# Changing a nanobody against aspartate 1-decarboxylase, one residue at a time

The target is bacterial aspartate 1-decarboxylase.

Target sequence: MKRMILKSLIHGAVVKEANIDYVGSITIDEELMEKSGLSENETVFVVDRSNGNRIYTYVIKGDRGSGMIAMNGAAAHRVKEGDVIDIMAFVLSEGQINPLAIEVNDSNGFLRNIDSDRL

Starting nanobody, numbered sequentially along the chain: QVQLQESGGGLVQAGGSLRLSCAASGSLSSINIMGWYRQAPGKQRELVAAILGDILIDYANSVKGRFTISRDNAANTVYLQMNSLKPEDTAVYYCNVFDLIGVLRFRDYWGQGTQVTVSS

A model of the two together, with the target as the first chain:
Amino acid sequence: MKRMILKSLIHGAVVKEANIDYVGSITIDEELMEKSGLSENETVFVVDRSNGNRIYTYVIKGDRGSGMIAMNGAAAHRVKEGDVIDIMAFVLSEGQINPLAIEVNDSNGFLRNIDSDRL
Amino acid sequence: QVQLQESGGGLVQAGGSLRLSCAASGSLSSINIMGWYRQAPGKQRELVAAILGDILIDYANSVKGRFTISRDNAANTVYLQMNSLKPEDTAVYYCNVFDLIGVLRFRDYWGQGTQVTVSS
């Protein structure tokens, strides 16, 4: 039976920009995308620790190593600059997968991988 | 806390059509995936289709082109339009809601199921 299984997690990211003028999306530093197994245009779920809001949106690639996390379009009304967020992707799969889960610092620099047994 | 009410099952001849409905009552988070699973006698429950808001997630290969999932987001109601029904579609059809309530925290709700029987 296919089930929703965690594929990717970016834990503790800080929103650097909120741009209401675009189609709804999240811009993510390409390095963080690679370390968490995210692809451009992938659907992600965002949980905002600062206000409790939860949204879904799609990924746009940000400049590698920039620490950029930007909320674009309608997402910028729910998730604000300075908010601390968690970014997740799920996949429908019949088997277990090993999620790529990472923790970041307050500048959105990579800190460590999170072991799947600690999730 | 969330209750799922399924309707629309029944007996139909091969080549016929049915439409299933499932209404969710109660509080769902802003991120929830609604879908349909089915279980034939002696078989494991299998995914038929799933949808997140207006975004199609998946169809089982055996139903592609014949079944269509849709959703009324305001009413938290998911539909399954089943066309060109075959005897192998005979199963109990279950509504499912996957409700993401936090970071890696979710609730999984199941309906009671509705019987679909396709006679040859």
């Amino acid at each position: 039976m296919k089930r929703m299984i965690l594929k990717s997690l970016i834990h503790g990211a800080v929103v650097k920009e909120a741009n209401i003028d675009y189609v709804g999306s999240i811009t993510i530093d390409e390095e963080l995308m690679e370390k968490s197994g995210l692809s451009e245009n992938e659907t992600v779920f965002v949980v905002d620790r600062s206000n409790g809001n939860r949204i879904y949106t799609y990924v746009i690639k940000g400049d590698r190593g920039s620490g950029m996390i930007a909320m674009n379009g309608a997402a910028a009304h729910r998730v604000k600059e300075g908010d601390v967020i968690d970014i997740m992707a799920f996949v429908l799969s019949e088997g277990q997968i090993n999620p790529l889960a990472i923790e970041v610092n307050d500048s959105n620099g990579f800190l460590r991988n999170i072991d799947s047994d600690r999730l | 806390q969330v209750q799922l009410q399924e309707s629309g099952g029944g007996l139909v001849q091969a080549g016929g059509s049915l439409r299933l409905s499932c209404a969710a009552s109660g509080s769902l988070s802003s991120i929830n995936i609604m879908g349909w699973y089915r279980q034939a006698p002696g078989k494991q429950r299998e995914l038929v289709a799933a949808i997140l808001g207006d975004i199609l997630i998946d169809y089982a290969n055996s139903v592609k082109g014949r079944f269509t999932i849709s959703r009324d987001n305001a009413a938290n109601t998911v539909y399954l339009q089943m066309n060109s029904l075959k005897p192998e579609d005979t199963a109990v059809y279950y509504c499912n809601v996957f409700d993401l309530i936090g970071v890696l925290r979710f609730r999984d709700y199941w309906g009671q199921g509705t019987q679909v029987t396709v006679s040859s």

All structures and effects on binding here are computed, not measured, and reflect how a structure prediction model judges each interface.

## Step 1: F98L

Changing the binder's F98, in CDR3, to leucine reduces predicted binding. The phenylalanine rests against the target's M4, whereas the leucine variant cannot be placed reliably on the target. Both side chains are hydrophobic, so the likely problem is that leucine offers less surface than a flat ring. F98 stays.

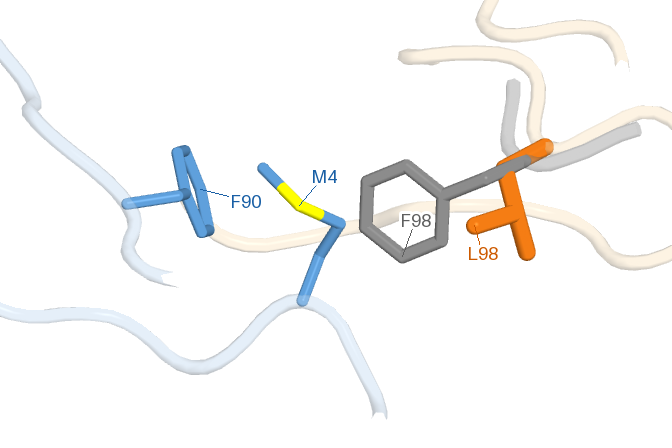
F98L is shown beside the target's M4 and F90, with the old side chain in gray, the new one in orange and target residues in blue. Here and below, any dashes link polar atoms that lie close in one sampled model; the description keeps to bonds found in a majority of the models.

## Step 2: G102R

Predicted binding is also reduced by G102R, further along CDR3. The glycine only grazes the target's V47 and R54, and with arginine the model finds no convincing arrangement of the complex. A long, positive side chain may be unwelcome so near the target's own arginine, or the loop may need glycine's flexibility. The change is dropped.

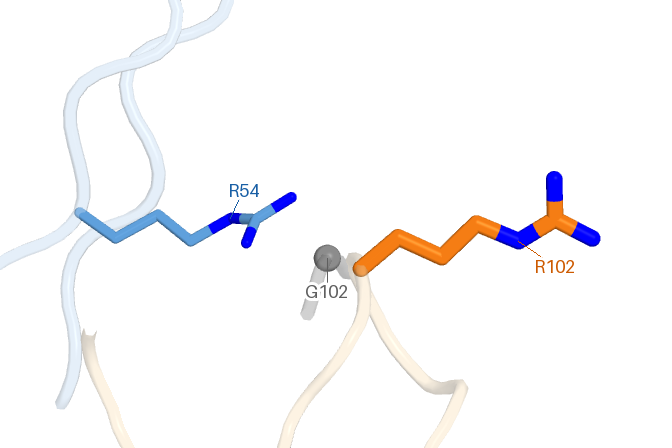
G102R is shown with the target's R54.

## Step 3: V103Y

With V103Y in CDR3, predicted binding is greatly improved. Valine touches the target's V47 and D86. Tyrosine keeps D86 and gives up V47, reaching L9 and H11 instead. Its larger ring plausibly suits this mixed patch, offering a nonpolar face to the leucine and a hydroxyl to the polar neighbors. This variant becomes the best design so far.

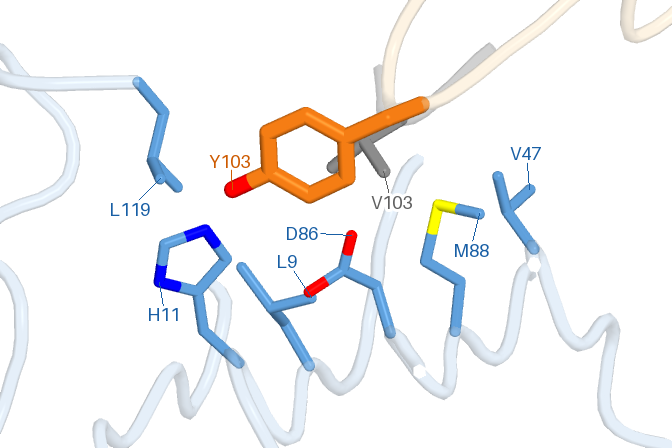
V103Y is shown among the target's L9, H11, V47, D86, M88 and L119.

## Step 4: L52W

L52W, in CDR2, sharply reduces predicted binding compared with the design carrying Y103. The binder's leucine nestles against the target's F45 and Y56, aromatic residues on its strands. With tryptophan, the complex has no dependable predicted structure. The double ring may simply not fit a space that leucine already fills well, and L52 is retained.

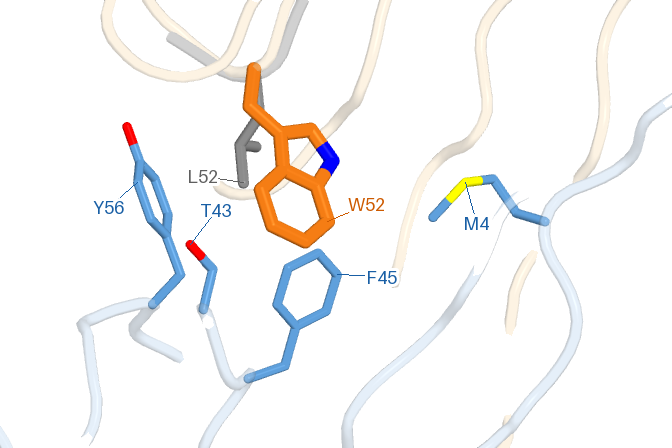
L52W is shown with the target's M4, T43, F45 and Y56.

## Step 5: L52I

Isoleucine at the same position, L52I, also leaves predicted binding greatly reduced. It still meets the target's F45 and Y56, although the binder's framework residue L47 loses touch with the target's K2. Isoleucine is the same size as leucine but branches closer to the backbone, which suggests that this site is sensitive to exact shape. Leucine stays.

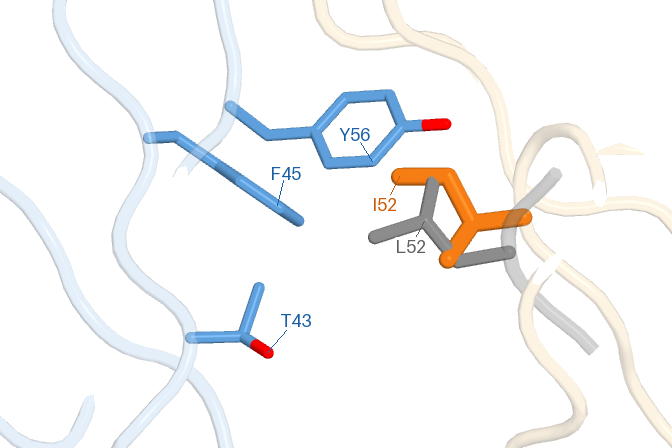
L52I is shown next to the target's T43, F45 and Y56.

## Step 6: I33R

Predicted binding is heavily reduced when I33, in CDR1, becomes arginine. Isoleucine lies against the target's M4, which arginine hardly reaches. Elsewhere, the binder's L52 gains a backbone hydrogen bond to the target's Y56, and the binder's L56 comes into contact with that same tyrosine.

Against those gains, the binder's S30 loses its hydrogen bond to the backbone of the target's R54, and the binder's Y37 loses both its contact with the target's M1 and its hydrogen bond to the K2 backbone. A charge beside the nonpolar M4 seems to shift the whole fit. The change is discarded.

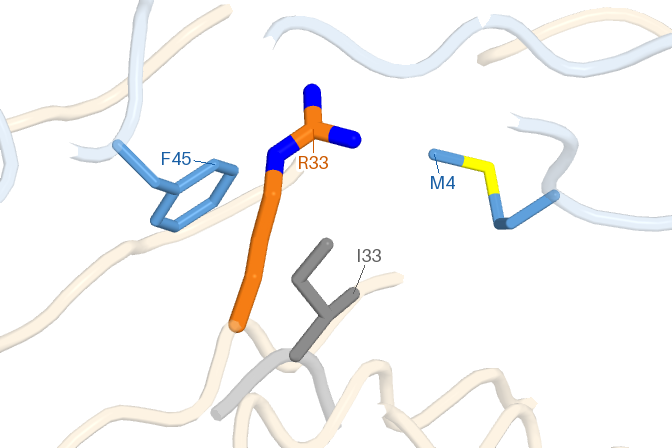
I33R is shown with the target's M4 and F45.

## Step 7: I55F

The CDR2 change I55F reduces predicted binding. Both the old isoleucine and the new phenylalanine lean on the target's Y56, so the contacts do not explain the loss. Aromatic rings can pair favorably, but putting one beside another does not guarantee a better fit. The binder keeps I55.

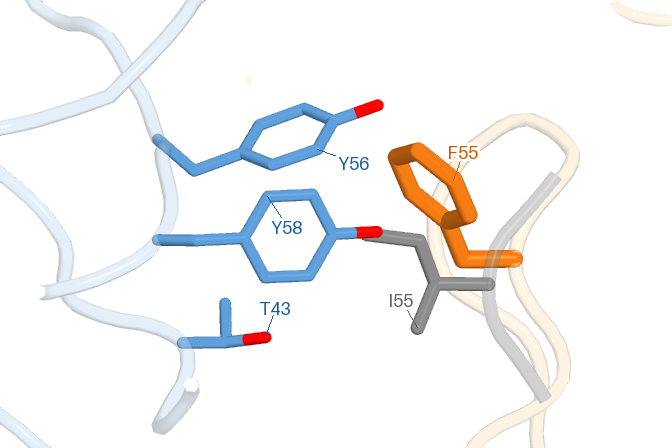
I55F is shown near the target's T43, Y56 and Y58.

## Step 8: I101L

I101L, in CDR3, improves predicted binding. Either residue uses its backbone to form a hydrogen bond with the target's R54. Meanwhile, the binder's S30 loses its hydrogen bond to the R54 backbone, and the binder's L104 loses contact with the target's M88.

None of this accounts for the gain. One possibility is that leucine, branching further from the backbone, lets the loop settle more comfortably. The best design so far now carries L101 and Y103.

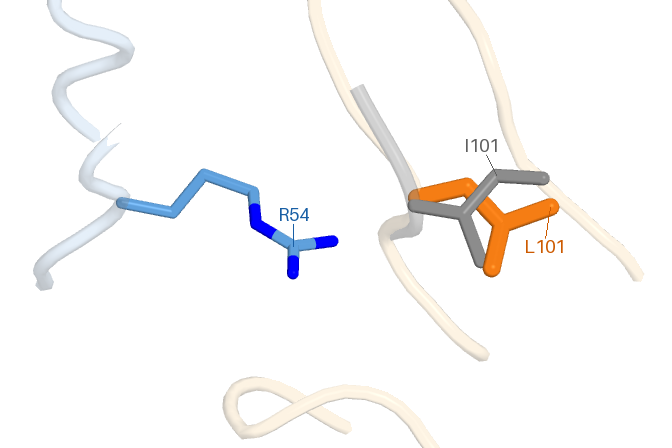
I101L is shown beside the target's R54.

## Step 9: S30D

Predicted binding is essentially unchanged by S30D in CDR1. In the best design so far, the serine only brushes the target's R54, while aspartate forms salt bridges with the target's R54 and R78. The charges are complementary, but salt bridges exposed to water often yield little, because each partner gives up favorable contact with the solvent. That may apply here, and the change is not carried forward.

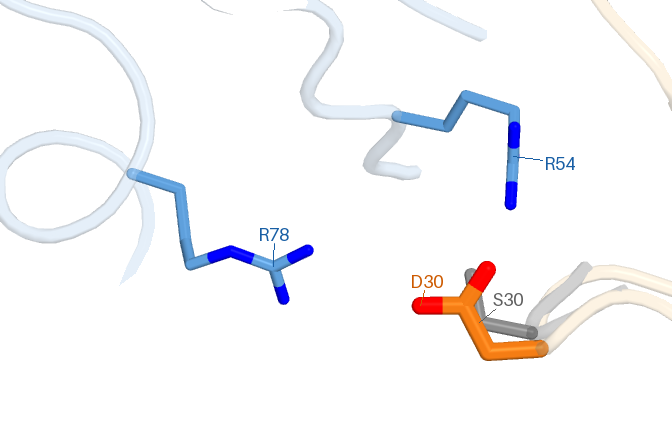
S30D is shown with the target's R54 and R78.

## Step 10: L52F

L52F in CDR2 brings a large reduction in predicted binding. Like leucine, phenylalanine touches the target's F45 and Y56. However, the binder's I31 loses a contact with the target's Y56, and the binder's L47 comes away from the target's L92. The ring may be nudging the surrounding surfaces apart. Together with the tryptophan and isoleucine results, this points to a site closely matched to leucine, which remains in place.

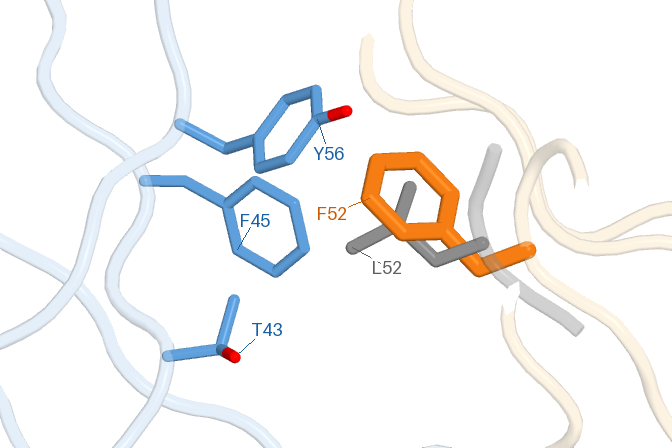
L52F is shown against the target's T43, F45 and Y56.

## Step 11: Y103G

Removing a CDR3 side chain with Y103G greatly reduces predicted binding. In the best design so far, the tyrosine lies against the target's L9, H11 and D86 and also forms a hydrogen bond with H11. The glycine variant has no trustworthy placement on the target. Glycine leaves this patch uncovered and probably loosens the loop, which fits the earlier gain from enlarging valine to tyrosine. Y103 is kept.

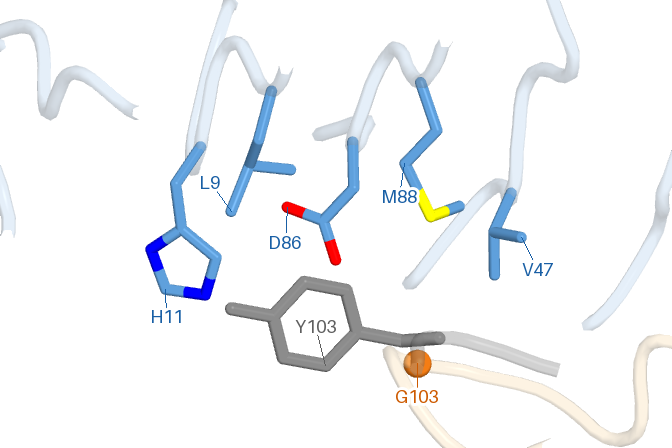
Y103G is shown with the target's L9, H11, V47, D86 and M88.

## Step 12: L100D

Predicted binding is strongly reduced by L100D, also in CDR3. The leucine side chain sits against the target's F45 and F90, while its backbone forms a hydrogen bond with the target's R54. With aspartate, the model cannot settle on a bound structure. Burying a negative charge against phenylalanine rings is probably costly, and the nearby arginine does not appear to compensate. L100 stays.

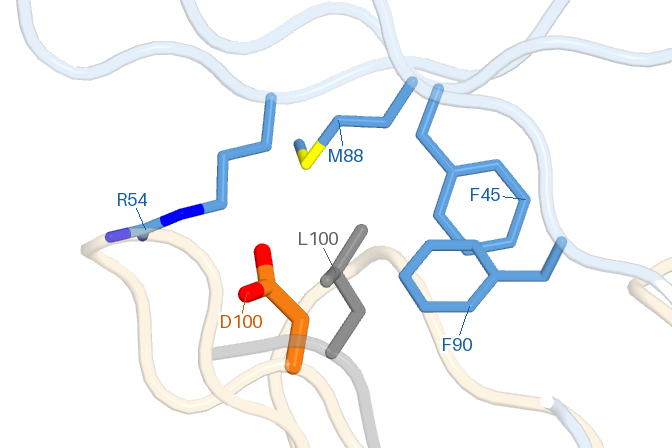
L100D is shown among the target's F45, R54, M88 and F90.

## Step 13: F98Y

F98Y in CDR3 leaves predicted binding much reduced. The phenylalanine now contacts the target's F90 as well as M4, but the tyrosine variant yields no credible complex. Tyrosine differs only by a hydroxyl, so a reasonable inference is that this polar tip lands in nonpolar surroundings without a hydrogen-bonding partner. The change is set aside.

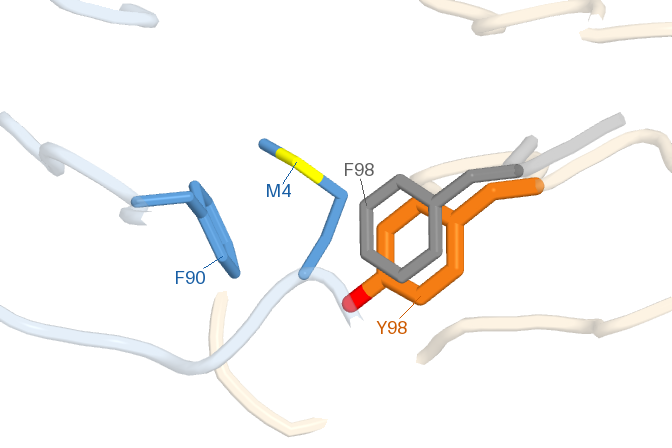
F98Y is shown beside the target's M4 and F90.

## Step 14: F98W

When the same residue becomes tryptophan, F98W, predicted binding is improved. The new side chain keeps the contacts with the target's M4 and F90 and extends to F45. Elsewhere, the binder's S30 regains its hydrogen bond to the backbone of the target's R54 and the binder's L104 meets the target's M88 again, though the binder's Y103 loses its hydrogen bond to the target's H11.

The results at this position suggest a hollow that rewards a broad, mostly nonpolar ring. Leucine would underfill it and tyrosine would push a hydroxyl into it, while tryptophan covers more of its lining. W98 joins L101 and Y103 in the best design so far.

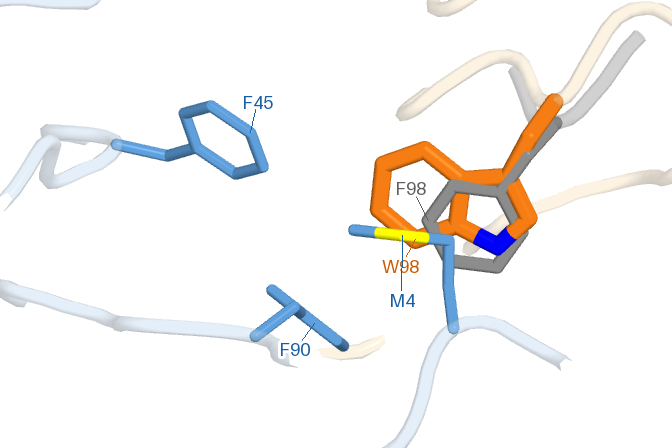
F98W is shown with the target's M4, F45 and F90.

## Step 15: L52P

Proline in CDR2, L52P, reduces predicted binding by a wide margin. Where leucine touches the target's F45 and Y56, proline makes no lasting contact. The binder's L100 picks up the target's M88, but the binder's S30 loses its hydrogen bond to the target's R54 backbone. Within CDR2, I57 parts from the target's L92 and D58 loses its salt bridge with the target's K2. Proline is short and constrains the backbone, so it probably both vacates the site and distorts the loop. L52 is retained.

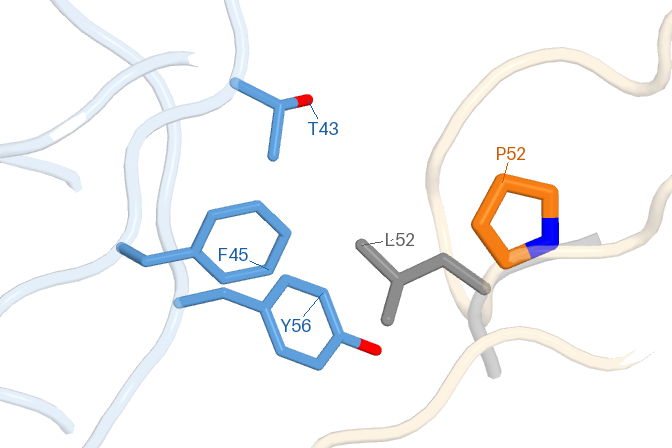
L52P is shown near the target's T43, F45 and Y56.

## Step 16: F106H

With F106H in CDR3, predicted binding is greatly reduced. The binder's phenylalanine rests on the target's F90, and the histidine variant cannot be positioned with any certainty. Histidine is also a ring, but a smaller and more polar one, and it is likely a poor partner for this hydrophobic surface. F106 stays.

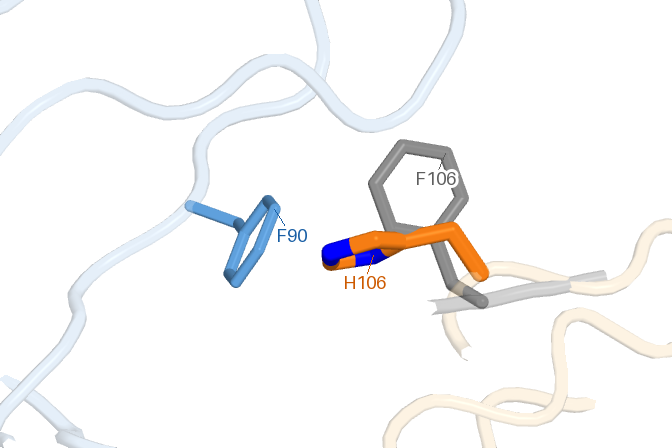
F106H is shown with the target's F90, with the variant laid onto the earlier design's pose.

## Step 17: S30K

S30K in CDR1 leaves predicted binding about the same. Serine forms a hydrogen bond with the backbone of the target's R54, whereas lysine has no consistent contact with the target. Since a negative and a positive side chain both make little difference here, the position seems to lie at a tolerant edge of the interface. The serine is kept.

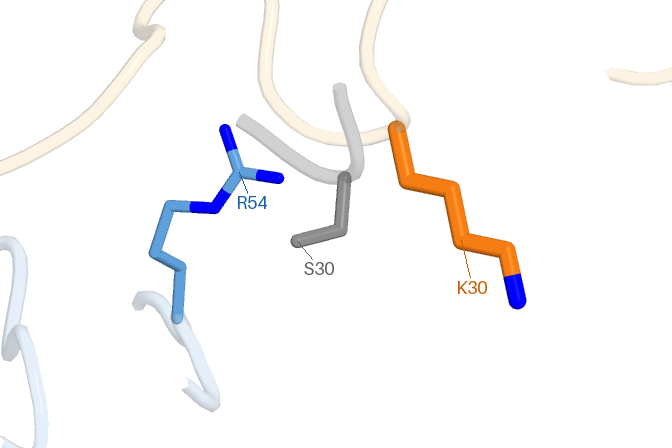
S30K is shown beside the target's R54.

## The resulting design

The best design overall carries F98W, I101L and V103Y, all in CDR3. Its predicted binding is greatly improved over the starting nanobody, and its interface is modelled with confidence.

Final sequence: QVQLQESGGGLVQAGGSLRLSCAASGSLSSINIMGWYRQAPGKQRELVAAILGDILIDYANSVKGRFTISRDNAANTVYLQMNSLKPEDTAVYYCNVWDLLGYLRFRDYWGQGTQVTVSS

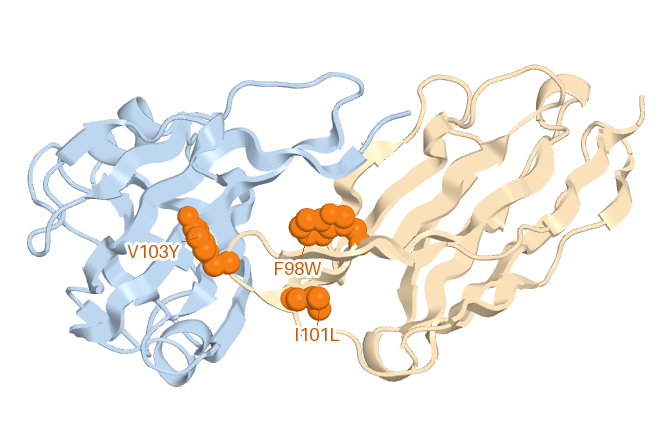
The whole final complex is shown with the target in pale blue, the binder in pale orange and the side chains that differ from the start as orange spheres.

## What this target wants from a binder

The predictions favor close hydrophobic cover of the target's strands around M4, F45, Y56 and F90. On the binder, that means tryptophan at 98, nonpolar residues such as I33, L100 and F106, and leucine at 52, where every replacement tried fares much worse. Isoleucine is preferred to phenylalanine at 55.

Over the target's L9, H11 and D86, the predictions favor tyrosine at binder position 103. Next to it, glycine does better than arginine at 102, and leucine better than isoleucine at 101, whose backbone bonds to the target's R54. The binder's Y37, R45, L47, D58 and W110 hold the target's M1 and K2 in the model, and its L104 covers L6, M88 and L119, though none of these is tested directly.

The predictions argue against adding charges or polar tips to the hydrophobic center, shrinking the rings at binder positions 98 and 103, or altering the shape of L52. Charge at binder position 30 is tolerated but brings no predicted gain, even when it forms salt bridges.